# Mutating a minibinder against a Geomicrobium regulatory protein

The target is a regulatory protein from an unclassified Geomicrobium, possibly a single domain of it.

Target sequence: MNDKPTNIGFGNIVPGERIISIVHADSAPTKRIVQESKERKMCIDATNGRKTRSIILMDSNHVVLSAIHLRRSAIVLAMNKENI

Starting binder: SPAADKIIEEARRELERSLERTREFLERNAEADGGSPEKYERIEKDIKDLKRDYDETLEEIKRELRELEERRRRRQ

Predicted starting complex, target first:
């Protein structure tokens, strides 16, 4: 894990080391994952009213709704590891 | 380019780690719900769907980096 902050949507930043996984919002299981997290009161909306483009699974079992596409999040994480 | 190749490879590795950790997340939830063969079969389908999406995402990353390189060449 990298320890640099990751921007997950319009001013929302989390430490990268707490992210387990980033999942595309339109992926087949995503609706179920989000609904279950809401039932457990562990869903965090970080979209600031924008369209959800990805969800982020956290080591705390929280699910974070993000307005950033999976591809952009993956590039940021990869660049942080390469120090580019 | 070598720099782009490194970013692509590291992005691939991050997506693979993400897939394995998602499997663990789903398995943990299935165990909490009483664990049944149907739940584990669902997880396998979910992982296949996610892998397809991750492979497509990796191709999009490659395309985006190539476009950035082409734009830089045109300005030089």
């Amino acid at each position: 894990m990298n320890d640099k902050p990751t921007n997950i949507g319009f001013g929302n930043i989390v430490p990268g080391e707490r992210i387990i996984s980033i999942v595309h919002a339109d992926s087949a299981p995503t609706k179920r994952i989000v609904q279950e997290s809401k039932e457990r009161k562990m869903c965090i909306d970080a979209t600031n009213g924008r369209k959800t483009r990805s969800i982020i699974l956290m080591d705390s079992n929280h699910v974070v709704l993000s307005a950033i596409h999976l591809r952009r999040s993956a590039i940021v994480l990869a660049m942080n590891k390469e120090n580019i | 380019s070598p720099a782009a190749d490194k970013i692509i490879e590291e992005a691939r590795r991050e997506l693979e780690r993400s897939l394995e950790r998602t499997r663990e997340f789903l398995e943990r939830n299935a165990e909490a719900d009483g664990g049944s063969p149907e739940k584990y079969e669902r997880i396998e389908k979910d992982i296949k769907d996610l892998k397809r999406d991750y492979d497509e995402t990796l191709e999009e990353i490659k395309r985006e980096l190539r476009e950035l390189e082409e734009r830089r060449r045109r300005r030089q």

All structures here are computer models, and every effect on binding is predicted from them rather than measured.

## Round 1: E10→Q, R21→N, D53→Q

If E10→Q, R21→N and D53→Q are made, the binder is predicted to bind far better than the starting design. Q10 gives up a salt bridge to target K81 but no longer puts a negative charge beside target E82. N21 adds a hydrogen bond to the backbone of target I20, while Q53 keeps the bond to target S27 and also reaches H24. Less repulsion and added hydrogen bonding may both help, though no mutation is tested alone. This variant becomes the current lead.

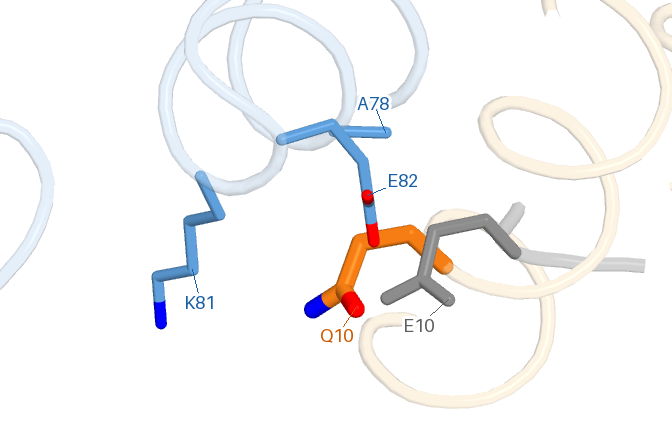
E10→Q beside target A78, K81 and E82, with the old side chain gray, the new one orange and target residues blue. Throughout, dashed lines are the polar contacts of just the one model drawn; a bond that most other predictions lack is treated as absent in the text.

## Round 2: S18→Q, K39→L, K62→E

The variant carrying S18→Q, K39→L and K62→E is predicted to associate far less readily than the current lead. Binder S18 hydrogen-bonds to target S21 and the I22 backbone, whereas neither lysine has a steady target contact. That points toward position 18, but the variant cannot be placed reliably on the target, so the cause stays open.

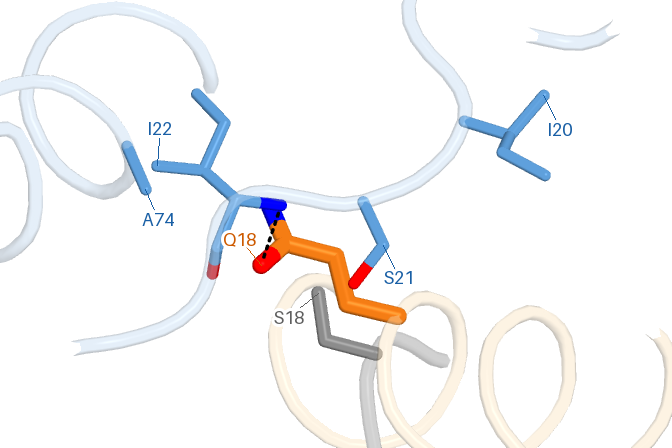
S18→Q near target I20, S21, I22 and A74.

## Round 3: Q53→H, T57→D

If we introduce Q53→H and T57→D, we can expect much looser binding. In the current lead, Q53 hydrogen-bonds to target S27, and T57 bonds to target H24 while resting against L70 and R71. No dependable complex emerges for the variant. A carboxylate beside target L70 could be costly, but the two mutations are not separated here.

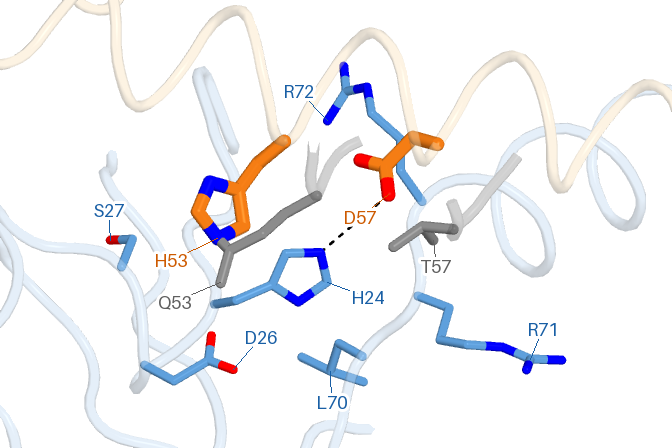
Q53→H and T57→D near target H24, S27, L70 and R71.

## Round 4: N29→M, R42→Q

In terms of predicted binding, N29→M with R42→Q is an improvement over the current lead. Binder M29 trades a hydrogen bond to target E36 for packing against R32 and E36. Binder Q42 only grazes target R32, where the old arginine brought like charges together. Either the packing or the relieved repulsion could explain the gain, and both mutations are carried forward.

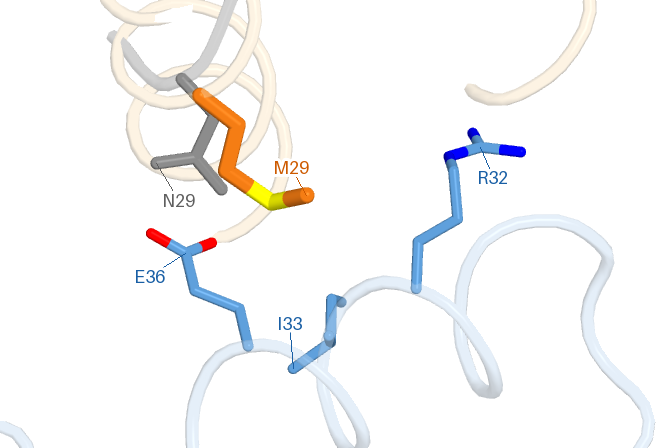
N29→M beside target R32, I33 and E36.

## Round 5: L26→W, D46→W

I'd call L26→W with D46→W a heavy loser for predicted binding. Binder L26 lies against target P29 and I33, and binder D46 touches the same proline while forming a salt bridge with target R32. The variant has no trustworthy docked structure. Two indole rings probably crowd this patch, and tryptophan cannot replace the charge pair.

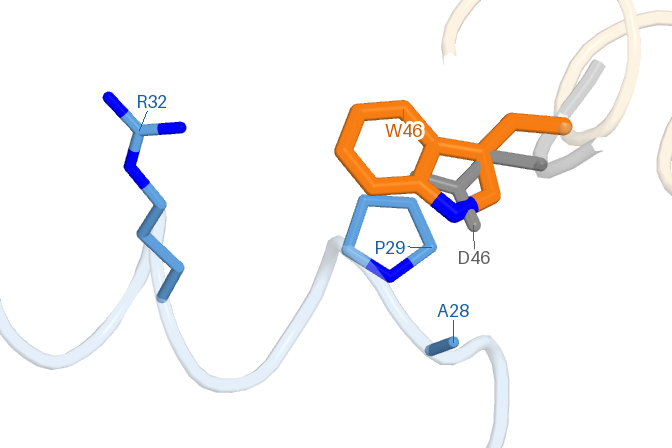
D46→W near target A28, P29 and R32.

## Round 6: A3→L, M29→W, I61→W

Built from the current lead, the A3→L, M29→W, I61→W variant is predicted to be much the weaker binder. Binder position 3 stays peripheral. W29 spreads across target I33, E36, S37, R40 and V63, while W61 keeps target I75 but loses R71. The binder shifts, and its Q10 leaves target K81 and E82. A broader patch at one end evidently does not ensure a better fit overall.

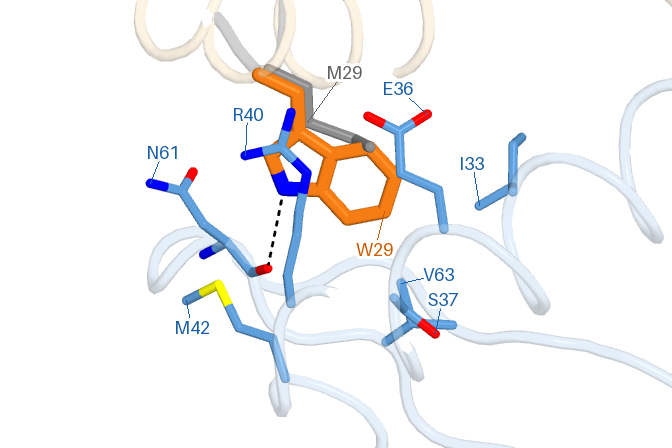
M29→W near target I33, E36, R40 and V63, with the old binder laid onto the new pose.

## Round 7: I61→Y

If I61→Y is made alone, the binder is predicted to bind far worse. Its isoleucine contacts target R71 and I75, but the tyrosine retains only I75. The binder moves again, drawing Q10 away from target A78, K81 and E82. A bulky ring seems to fit this spot poorly, which may also bear on round 6.

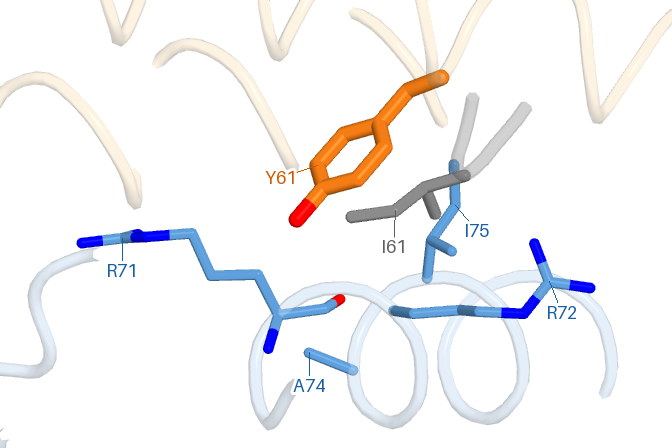
I61→Y beside target R71, R72, A74 and I75.

## Round 8: T57→D

With T57→D alone, the modelled binder associates far less readily than the current lead. Its threonine sits against target L70 and R71, and the aspartate variant finds no reliable placement. Despite the nearby arginine, stripping water from a carboxylate here probably costs too much. This mutation could suffice to explain round 3.

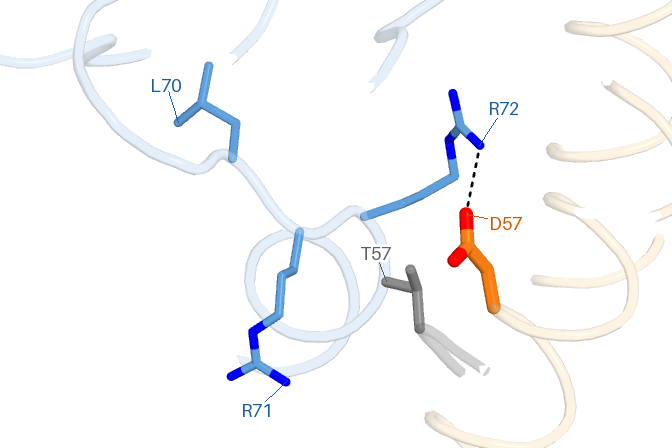
T57→D beside target L70, R71 and R72.

## Round 9: A3→E, S18→Q, I61→V

Introducing A3→E, S18→Q and I61→V gives much looser predicted binding. Binder E3 has no lasting contact, Q18 touches target S21 without serine's hydrogen bonds, and V61 meets target S73 instead of R71 and I75. The binder is displaced, and its I7 loses target A78, M79 and E82. Positions 18 and 61 are both plausible causes.

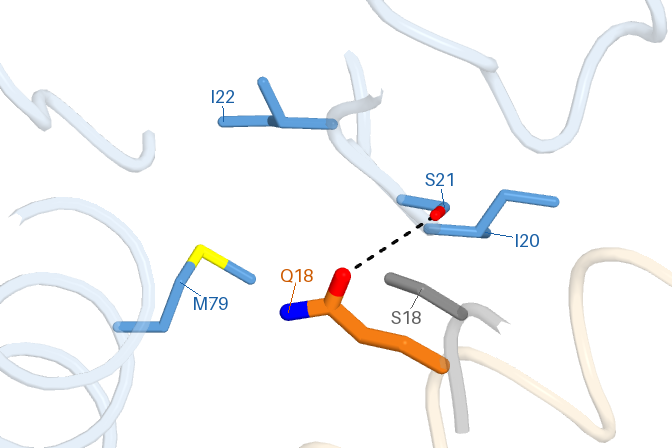
S18→Q near target I20, S21, I22 and M79.

## Round 10: M29→R

For computed binding, M29→R is a step backward from the current lead. The arginine forms a salt bridge with target E36 and hydrogen-bonds to target S37 and the I33 backbone, but it also approaches target R40. Elsewhere, binder R17 loses target I19 and I20. Repulsion from R40 and the cost of burying a charge may outweigh the new polar contacts.

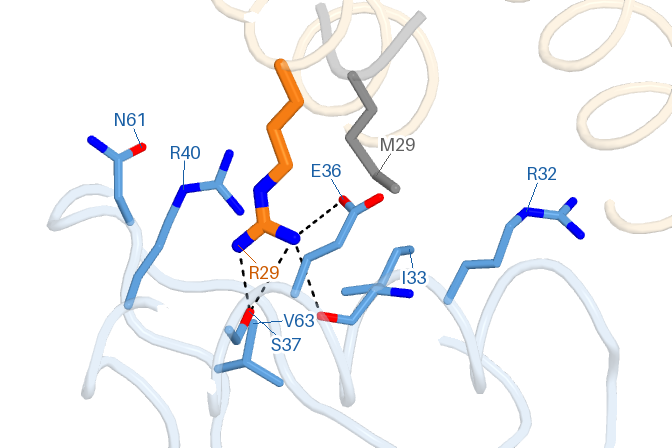
M29→R among target R32, I33, E36, S37 and R40.

## Round 11: Q53→H, E60→D

I'd call Q53→H with E60→D a predicted loser by a wide margin. Binder H53 leans on target H24 and gives up the hydrogen bond to S27, while the shorter D60 no longer reaches target R71. The binder repositions, and its I7 and Q10 leave target A78. Either mutation could be responsible.

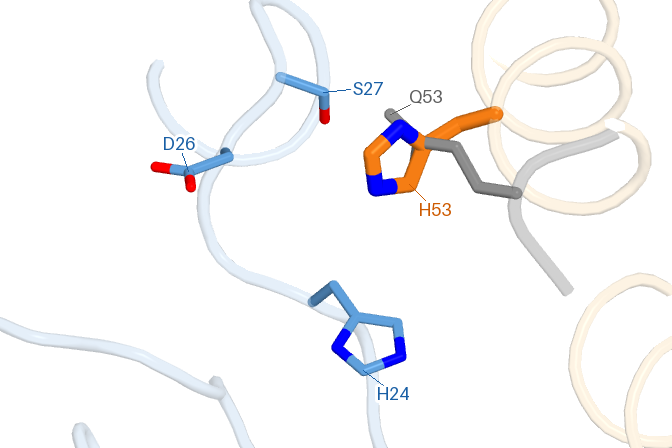
Q53→H beside target H24, D26 and S27.

## Round 12: I7→L, Y54→V, I61→W

The I7→L, Y54→V, I61→W variant, made from the current lead, is computed to be a far weaker binder. Its L7 keeps target A78 but loses M79, E82 and I84. V54 loses both the tyrosine's hydrogen bond to the target I22 backbone and its contact with L70. W61 still touches target R71 and I75, yet the binder shifts. Lost anchoring and added bulk may both contribute.

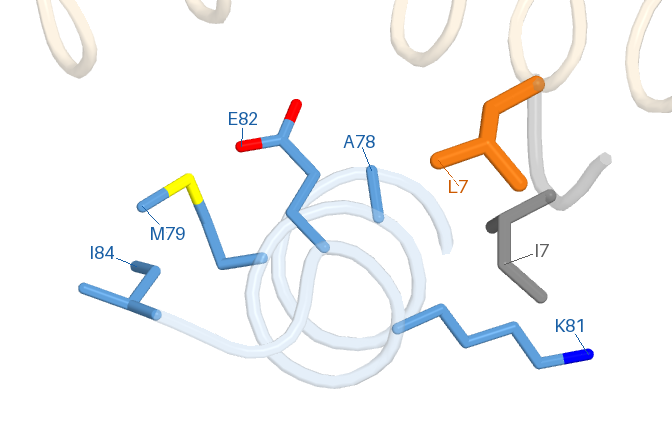
I7→L near target A78, M79, E82 and I84.

## Round 13: I7→W, T22→N, Y54→I

If I7→W, T22→N and Y54→I are made, binding is expected to be far worse. In the current lead, I7 nestles among target A78, M79, E82 and I84, while T22 and Y54 hydrogen-bond to target S21 and I22, respectively. Disturbing these sites together may be too much, but the modelled complex is too uncertain to show new contacts.

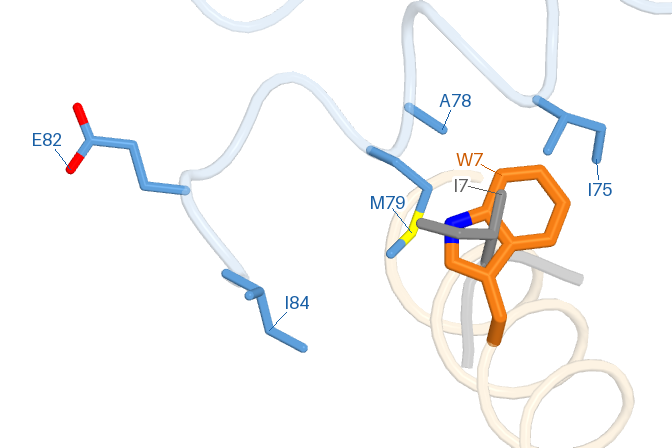
I7→W near target I75, A78, M79, E82 and I84.

## Round 14: E14→V

The E14→V variant is predicted to associate more readily than the current lead. The glutamate touches target L77 and forms a salt bridge with K81, whereas valine settles against target A74, L77 and I84. Binder L15 gains target A74 and binder R17 bonds to the target I84 backbone, although binder I7 loses some contacts. This nonpolar patch appears to reward a compact hydrophobic group more than the charge pair. The mutation joins the current lead.

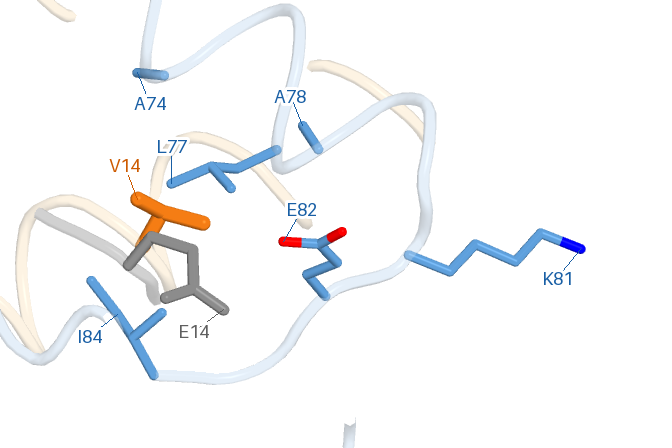
E14→V among target A74, L77, K81 and I84.

## Round 15: S18→N, Y54→F, E64→D

If we introduce S18→N, Y54→F and E64→D, the prediction is much looser binding. Binder N18 preserves serine's hydrogen bonds, and D64 keeps the salt bridge to target R71. F54 contacts target V23 and L70 but lacks the hydroxyl that bonds to the target I22 backbone. That hydroxyl is the likeliest explanation, though it is not isolated, and binder V14 and R17 also lose interactions with target I84.

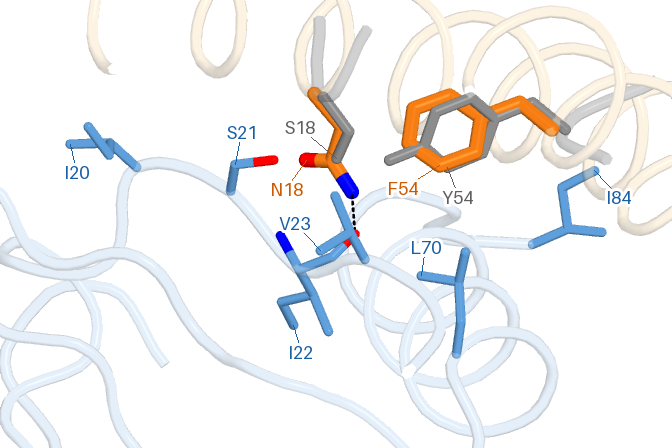
S18→N and Y54→F near target S21, I22, V23 and L70.

## Round 16: S18→M, L50→I

In terms of predicted binding, S18→M with L50→I is neither a clear gain nor a clear loss. Binder M18 loses the hydrogen bond to target I22, keeps its backbone bond to S21, and lies against S21, I22 and I84. Binder I50 adds target V23 to P29, while binder L15 loses target L70 and A74. These changes may roughly cancel, and the current lead stays.

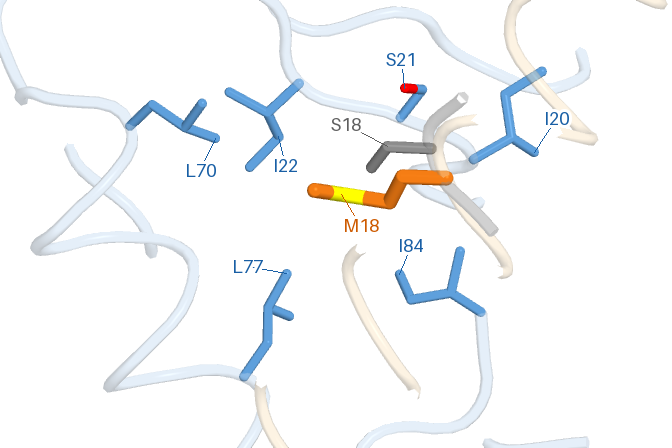
S18→M near target S21, I22, L77 and I84.

## The best design and what the predictions favor

The best design comes from round 14 and is predicted to bind far better than the start, with a confidently modelled interface. It carries E10→Q, E14→V, R21→N, N29→M, R42→Q and D53→Q.

Final binder: SPAADKIIEQARRVLERSLENTREFLERMAEADGGSPEKYEQIEKDIKDLKRQYDETLEEIKRELRELEERRRRRQ

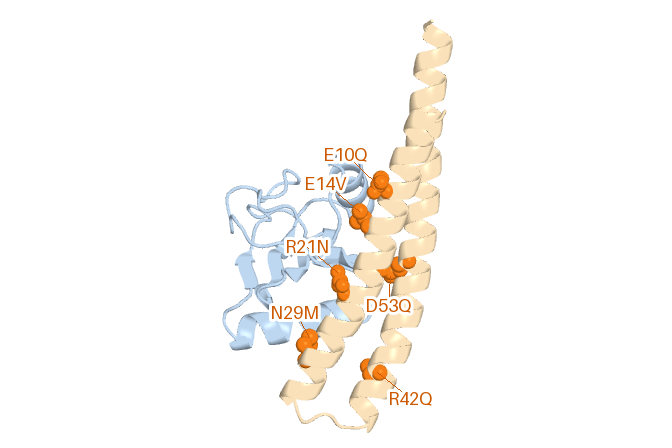
The whole final complex, with the target pale blue, the binder pale orange and side chains that differ from the start as orange spheres.

On the binder's first helix, the predictions favor nonpolar contacts flanking a polar middle. I7, V14 and L15 cover the target surface from L70 to I84, and F25, L26 and M29 gather around target I33. Of these, only valine at 14 gives a gain as a lone mutation. Between them, binder S18, N21 and T22 hydrogen-bond to the target's I20–I22 strand, although methionine at 18 is tolerated alongside L50→I.

On the second helix, they favor uncharged threonine at 57 and aliphatic isoleucine at 61, against target L70, R71 and I75. Combined mutations also suggest keeping binder Y54 and Q53 for their hydrogen bonds, and acidic D46, E60 and E64 opposite target R32 and R71. Neutral glutamines at binder positions 10 and 42 avoid like-charge neighbors.

The predictions argue against aspartate at 57, an aromatic ring at 61, arginine at 29 and paired tryptophans at 26 and 46. They favor side chains that fit without displacing the binder, and an extra salt bridge or a larger contact patch is no guarantee of a gain.